# Nanobody variants against an HTH marR-type domain-containing protein

The target was an HTH marR-type domain-containing protein from Erysipelotrichia.

Target sequence: MNIKEWNAKFIMYRRTIKHLKDAVNRDLSTQGISLQHATYLLLLADNGQLKIKELNALSDNDAALTTRALKLLKERNLIDRTCDSVRKCRIFLTDKGKDVVKYIGEIFSRLRDELAKSVVAEGQEALLSAILS

Starting nanobody, numbered sequentially along the chain: QVQLQESGGGLVQAGGSLRLSCAASGTGFFIYLMGWYRQAPGKERELVAGISFSGRTNYADSVKGRFTISRDNAKNTVYLQMNSLKPEDTAVYYCAVEAIDLSDPGESNTYWGQGTQVTVSS

A model of the two together, with the target as the first chain:
């Protein structure tokens, strides 16, 4: 495969990921969130409670993005915080947040089933991984 | 290319029922939305009902409570159950799908069926 052919495949791969993200975000929007917000909910589901610094590190996002996402999630009553002091707060999922995590899981299960109709297992894993990145 | 096979149209009395079916076939596509549009003579094509890959539905106000859209993901088939039909429901009904072509990535297109006539007599 020459460099032009490789570049064409790379561009096509990125566009496919964008369209898949758009389709998932369309369904997530009914919960008032997007895939970017879903990342934080999934991290909290896996870890229970996390400090904001831990959420930044695990999400690979900057502090401003994380603060904005957490503000929206709090406004939607999907997360809450518990604090020892003003500076020692841990974030956790509310019951509603746990329900939304379950909904996210159902969306991804349906997405995997649809992809399996047309895409071999290795390709499915690559696309699903790229959507969450 | 996604190919669509529609069925279930016809002539029915007001107050009656019909069930439309549309089977989508083709490899290399992710079909993320399926639905039905209709077009009466001299009018623009309008959305009737849609269903997303995750099962979320939406309906035109004029059909809410009377029409039900459903999807069989294993068969890649969408159904429209039309109850309490009225003469104003008379139209050509088109199956439509929105799909990403996984073999030509970067393209998301709408694919249309040939249309099936629904005629509701008073």
């Amino acid at each position: 495969m020459n460099i032009k052919e490789w570049n064409a495949k790379f561009i096509m791969y990125r566009r496919t990921i964008k369209h898949l993200k758009d389709a998932v975000n369309r369904d997530l929007s009914t919960q008032g969130i997007s895939l970017q917000h879903a990342t934080y909910l999934l991290l909290l589901a896996d870890n229970g409670q996390l400090k904001i610094k831990e959420l930044n590190a695990l999400s690979d996002n900057d502090a401003a993005l994380t603060t904005r996402a957490l503000k929206l999630l709090k406004e939607r009553n999907l997360i809450d915080r518990t604090c020892d002091s003003v500076r020692k707060c841990r974030i956790f999922l509310t019951d509603k947040g746990k329900d939304v995590v379950k909904y996210i899981g159902e969306i991804f299960s349906r997405l995997r089933d649809e992809l399996a109709k047309s895409v071999v297992a290795e390709g499915q894993e690559a696309l699903l991984s790229a959507i969450l990145s | 290319q996604v190919q669509l096979q529609e069925s279930g149209g016809g002539l029915v009395q007001a107050g009656g029922s019909l069930r439309l079916s549309c089977a989508a076939s083709g490899t290399g596509f992710f079909i993320y939305l399926m639905g039905w549009y209709r077009q009466a003579p001299g009018k623009e094509r309008e959305l009737v009902a849609g269903i997303s890959f995750s099962g979320r539905t939406n309906y035109a106000d004029s059909v809410k409570g009377r029409f039900t859209i459903s999807r069989d993901n294993a068969k890649n088939t969408v159904y429209l159950q039309m109850n309490s039909l009225k003469p104003e429901d008379t139209a050509v009904y088109y199956c439509a799908v929105e799909a990403i072509d996984l073999s030509d990535p970067g393209e998301s297109n709408t694919y249309w069926g040939q249309g099936t006539q629904v005629t509701v007599s008073s």

Binding was never measured, and every structure and outcome here is a computational prediction.

## I31L and D104E

With I31L and D104E, predicted affinity improved over the starting design. In CDR1, L31 only grazed target E114, as I31 had. In CDR3, the longer E104 traded a marginal contact with target M12 for one with K9. Binder Y32 also gained a hydrogen bond to target R26, so the benefit may have been indirect, and neither change could be credited alone. This variant became the parent.

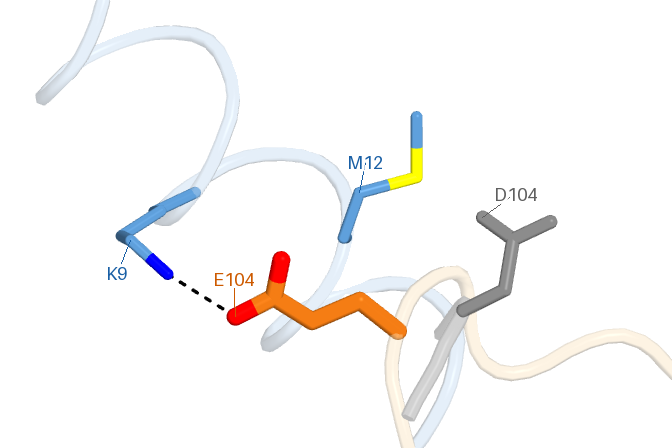
D104E near target K9 and M12, with the old side chain gray, the new one orange and target residues blue. In every panel, a dashed line is a polar contact in that particular model; the text follows the consensus of the predictions, so the two can differ.

## Y32K

Y32K likely made the binder far looser than the parent. The CDR1 tyrosine had rested against target A23 and R26 and hydrogen-bonded to R26. With lysine, the model could not place the binder reliably. A positive charge beside that arginine was a plausible cause, and the change was dropped.

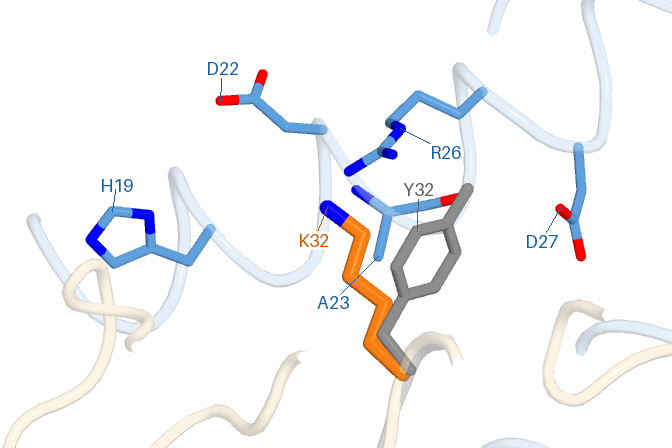
Y32K overlaid on the parent's pose, with target A23, R26 and D27.

## F30I and L31V

If tested, F30I with L31V would be expected to trail the parent. Binder F30 had lain against target L20, L111 and E114, whereas I30 kept L20 and E114 but reached L115 instead of L111. V31 gained a backbone hydrogen bond to target E114, while binder Y32 lost its bond to R26. The smaller, branched isoleucine may have filled the leucine patch less well, though its effect was not isolated. Neither change was kept.

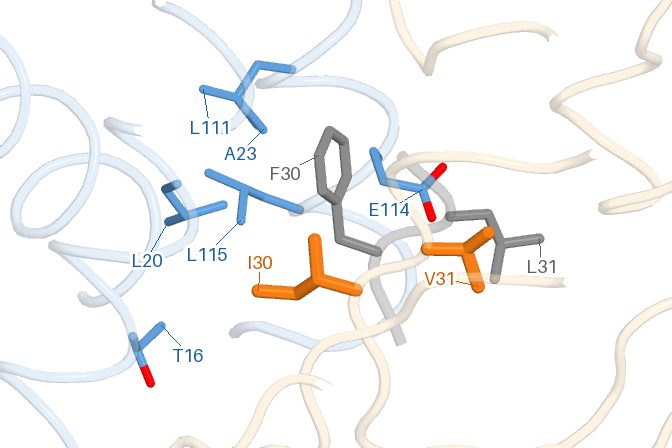
F30I and L31V beside target L20, L111, E114 and L115.

## L102W and P105V

Predicted affinity for L102W with P105V was severely compromised. In the parent's CDR3, L102 had sat against target L115, and P105 had brushed M12 and R15. The variant gave no dependable complex. Tryptophan may have been too bulky, or valine may have reshaped the loop. The parent stood.

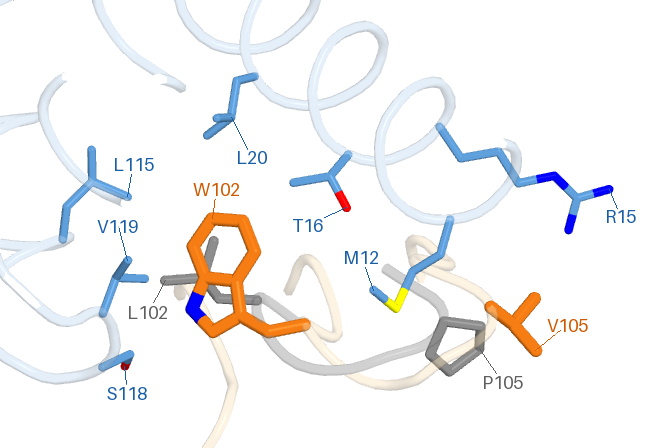
L102W and P105V with target M12, R15 and L115.

## F53Y

F53Y was predicted to loosen binding greatly. In CDR2, F53 had nestled among target A23, I107, R110 and L111, with a backbone hydrogen bond to R110. Adding just a hydroxyl left the binding mode unresolved, suggesting that this largely nonpolar pocket lacked room or a partner for it. Phenylalanine stayed.

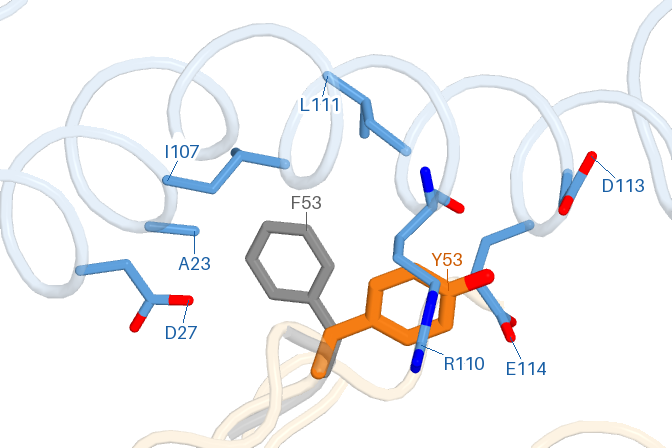
F53Y overlaid on the parent's pose, among target A23, I107, R110 and L111.

## L31I and F53L

In a test, L31I with F53L would be expected to fall far behind the parent. No credible pose emerged, so neither the light touch of binder residue 31 on target E114 nor the pocket contacts of residue 53 could be traced. Because the starting design had accommodated I31, suspicion fell on F53L: leucine is nonpolar but lacks the ring's broad, flat surface. Both changes were discarded.

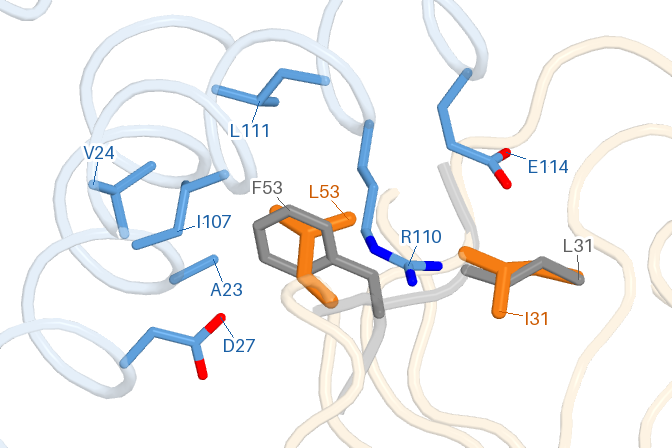
F53L and L31I with target A23, I107, R110, L111 and E114.

## Y32F and R56K

Computed affinity dropped sharply with Y32F and R56K. Binder Y32 had hydrogen-bonded to target R26, while R56 in CDR2 had formed a salt bridge with target D27 and leaned on T30. Phenylalanine removed the hydroxyl, and lysine kept the charge but not arginine's flat, hydrogen-bonding head. The model found no convincing arrangement, and the two effects could not be separated. The parent was retained.

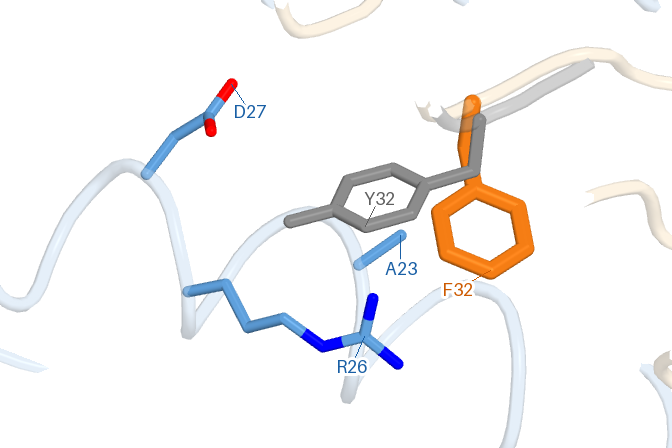
Y32F beside target A23, R26 and D27.

## G28K and Y32I

G28K with Y32I likely made the binder tighter than the parent. In CDR1, K28 only skimmed target S118, to which G28 had made a backbone hydrogen bond. I32 kept the contact with target A23 but gave up R26, and binder R56 lost target T30.

In exchange, binder F29 and L31 gained backbone hydrogen bonds to target S118 and E114, respectively, and binder F30 reached L115. CDR1 appeared to have settled more closely against the helix, and the tyrosine's bond to R26 was dispensable in this setting. Both changes were carried into the new parent.

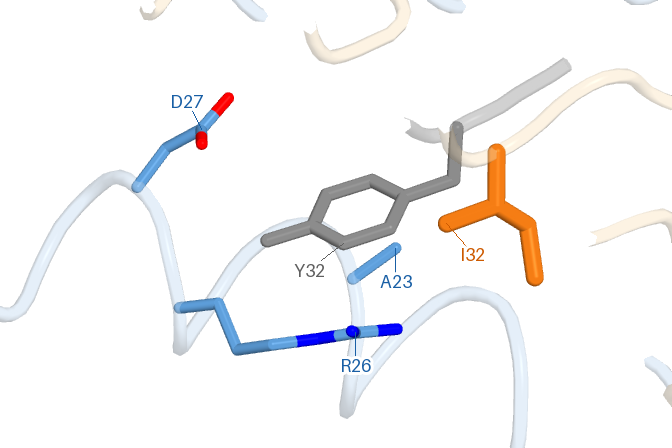
Y32I beside target A23, R26 and D27.

## F30M and S54E

If tested, F30M with S54E would be expected to finish well behind the parent. Binder F30 had covered target L20, L111, E114 and L115. S54 in CDR2 had hydrogen-bonded to target D27 and, through its backbone, to R110. The variant could not be positioned with confidence. Glutamate may have repelled D27, and flexible methionine may have replaced the ring poorly. Neither was adopted.

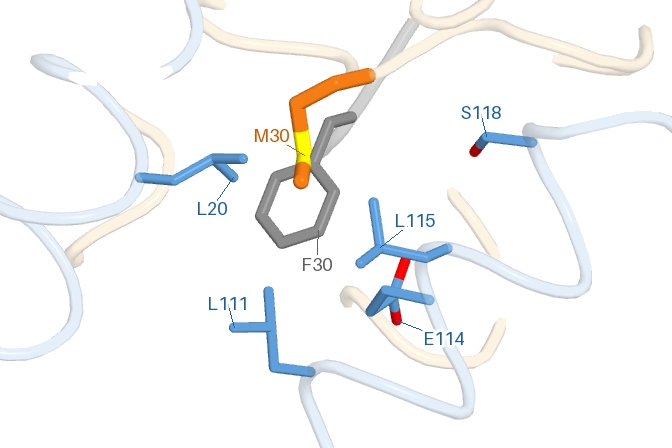
F30M among target L20, L111, E114 and L115.

## L31F

Predicted affinity for L31F was compromised. The backbone hydrogen bond from binder L31 to target E114 gave way to a glancing contact, and binder E107 lost its contact with target R15. The larger ring may have nudged CDR1 out of position, so leucine stayed.

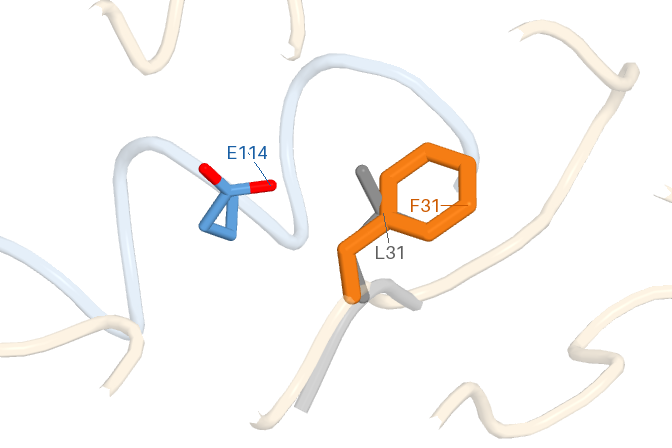
L31F next to target E114.

## L31A and S52A

L31A with S52A likely made the binder much looser. Binder L31 had held the backbone bond to target E114, while S52 in CDR2 had only brushed target D27. No trustworthy pose remained. These contacts did not readily explain so large a loss, since alanine keeps the same backbone, but either side chain may have supported its loop. The parent was unchanged.

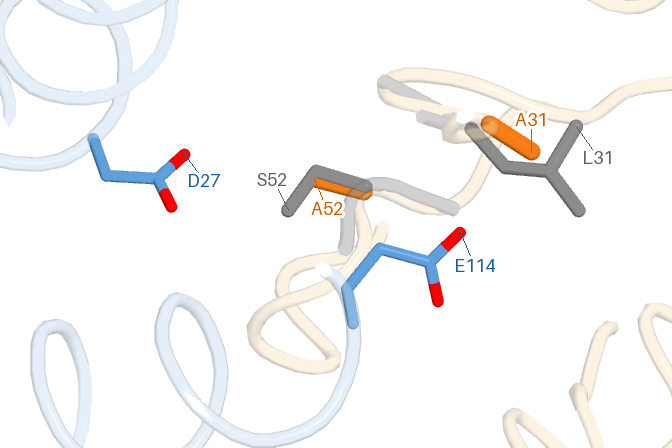
L31A and S52A overlaid on the parent's pose, with target D27 and E114.

## P105S

If tested, P105S would be expected to outperform the parent. The CDR3 proline had made only faint contact with target M12 and R15, whereas serine formed a backbone hydrogen bond to R15. Removing the proline ring probably freed the loop to make that bond. This variant became the parent.

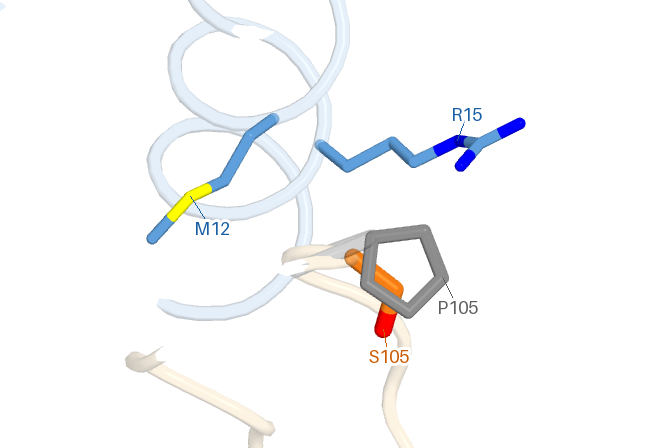
P105S near target M12 and R15.

## L102F

Modelled affinity declined with L102F. Binder L102 had lightly touched target M12, T16, S118 and V119. Phenylalanine pressed more firmly on T16, L115, S118 and V119, but binder K28 lost its contact with S118. Extra bulk in CDR3 may have come at the expense of CDR1, and the change was set aside.

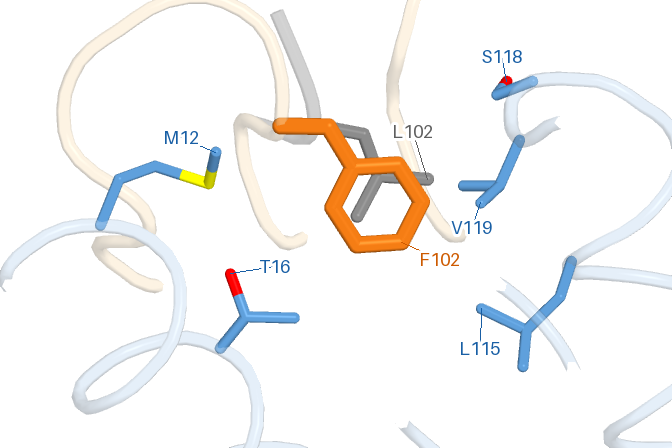
L102F among target T16, L115, S118 and V119.

## I100F

I100F likely made the binder looser than the parent. In CDR3, the ring kept isoleucine's contacts with target H19 and L20 and added T16. Binder L102 also gained contact with target V119, and binder G106 made a backbone hydrogen bond to H19. These added contacts left the decline unexplained. Isoleucine was kept.

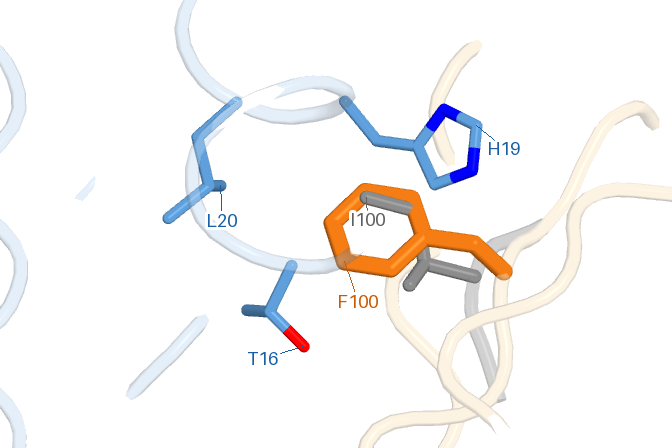
I100F against target T16, H19 and L20.

## L31Q and I100T

In a test, L31Q with I100T would be expected to lag far behind the parent. Q31 lost the backbone bond to target E114 and made no lasting contact, while T100 kept target H19 but lost L20. Binder F30 also lost target L115, although framework N73 gained packing and a hydrogen bond with E114. Together, the polar replacements seemed to weaken coverage of the target's leucines. Neither was carried forward.

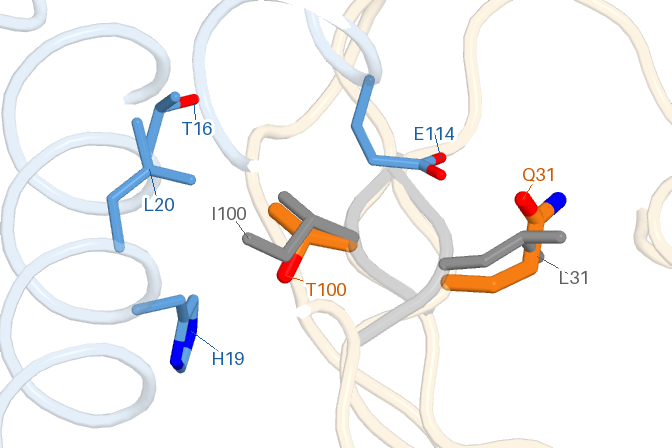
I100T and L31Q with target H19, L20 and E114.

## I32Y and S105D

Predicted affinity for I32Y with S105D was reduced. The restored tyrosine touched target R26 as well as A23, without its earlier hydrogen bond. D105 kept the backbone bond to target R15 but formed no salt bridge. Binder R56 now lay close to target R26, and repulsion between these arginines may have contributed. Both changes were dropped.

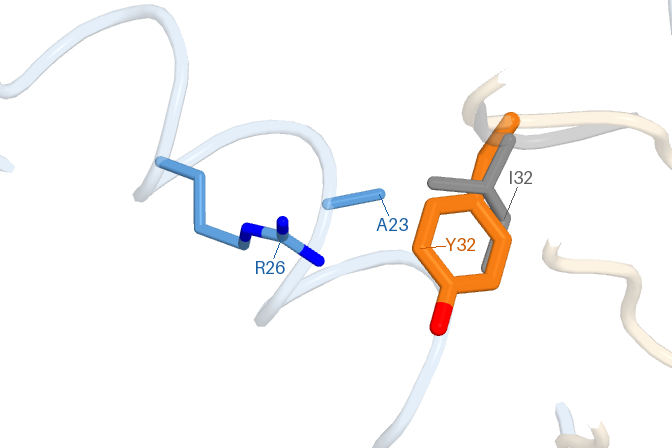
I32Y beside target A23 and R26.

## The resulting design and the target's preferences

The best design carried G28K, I31L, Y32I, D104E and P105S. It had a confidently modelled interface and was predicted to bind far better than the starting design.

Final sequence: QVQLQESGGGLVQAGGSLRLSCAASGTKFFLILMGWYRQAPGKERELVAGISFSGRTNYADSVKGRFTISRDNAKNTVYLQMNSLKPEDTAVYYCAVEAIDLSESGESNTYWGQGTQVTVSS

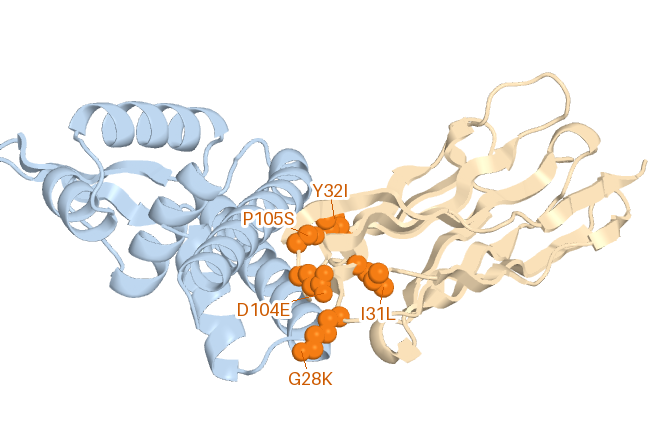
The final complex, with the target pale blue, the binder pale orange and side chains that differ from the start as orange spheres.

The predictions favored a nonpolar core on the target's helices. Binder F30 covered target L20, L111, E114 and L115, and binder F53 sat among A23, V24, I107, R110 and L111. Every variant that replaced either ring fared worse, though only F53Y was tried alone. Around them, medium-sized aliphatic residues were preferred: binder I32 on target A23, I100 on H19 and L20, and leucine at 31 and 102.

Polar contacts framed this core. Binder S52, S54 and R56 engaged target D27, while binder E98 and E107 formed salt bridges with target R26 and R15, respectively. Framework R71 paired with target E114, and N73 and N76 hydrogen-bonded to target K117. Backbone bonds joined binder L31 to target E114, S108 to H19, and S105 to R15, where serine was favored over proline.

The predictions argued against aromatic bulk at binder positions 31, 100 and 102, a hydroxyl on the ring at 53, and lysine at 32. More tentatively, they disfavored an acidic residue facing target D27 and polar side chains at binder positions 31 and 100. Additional contacts alone did not guarantee better predicted binding.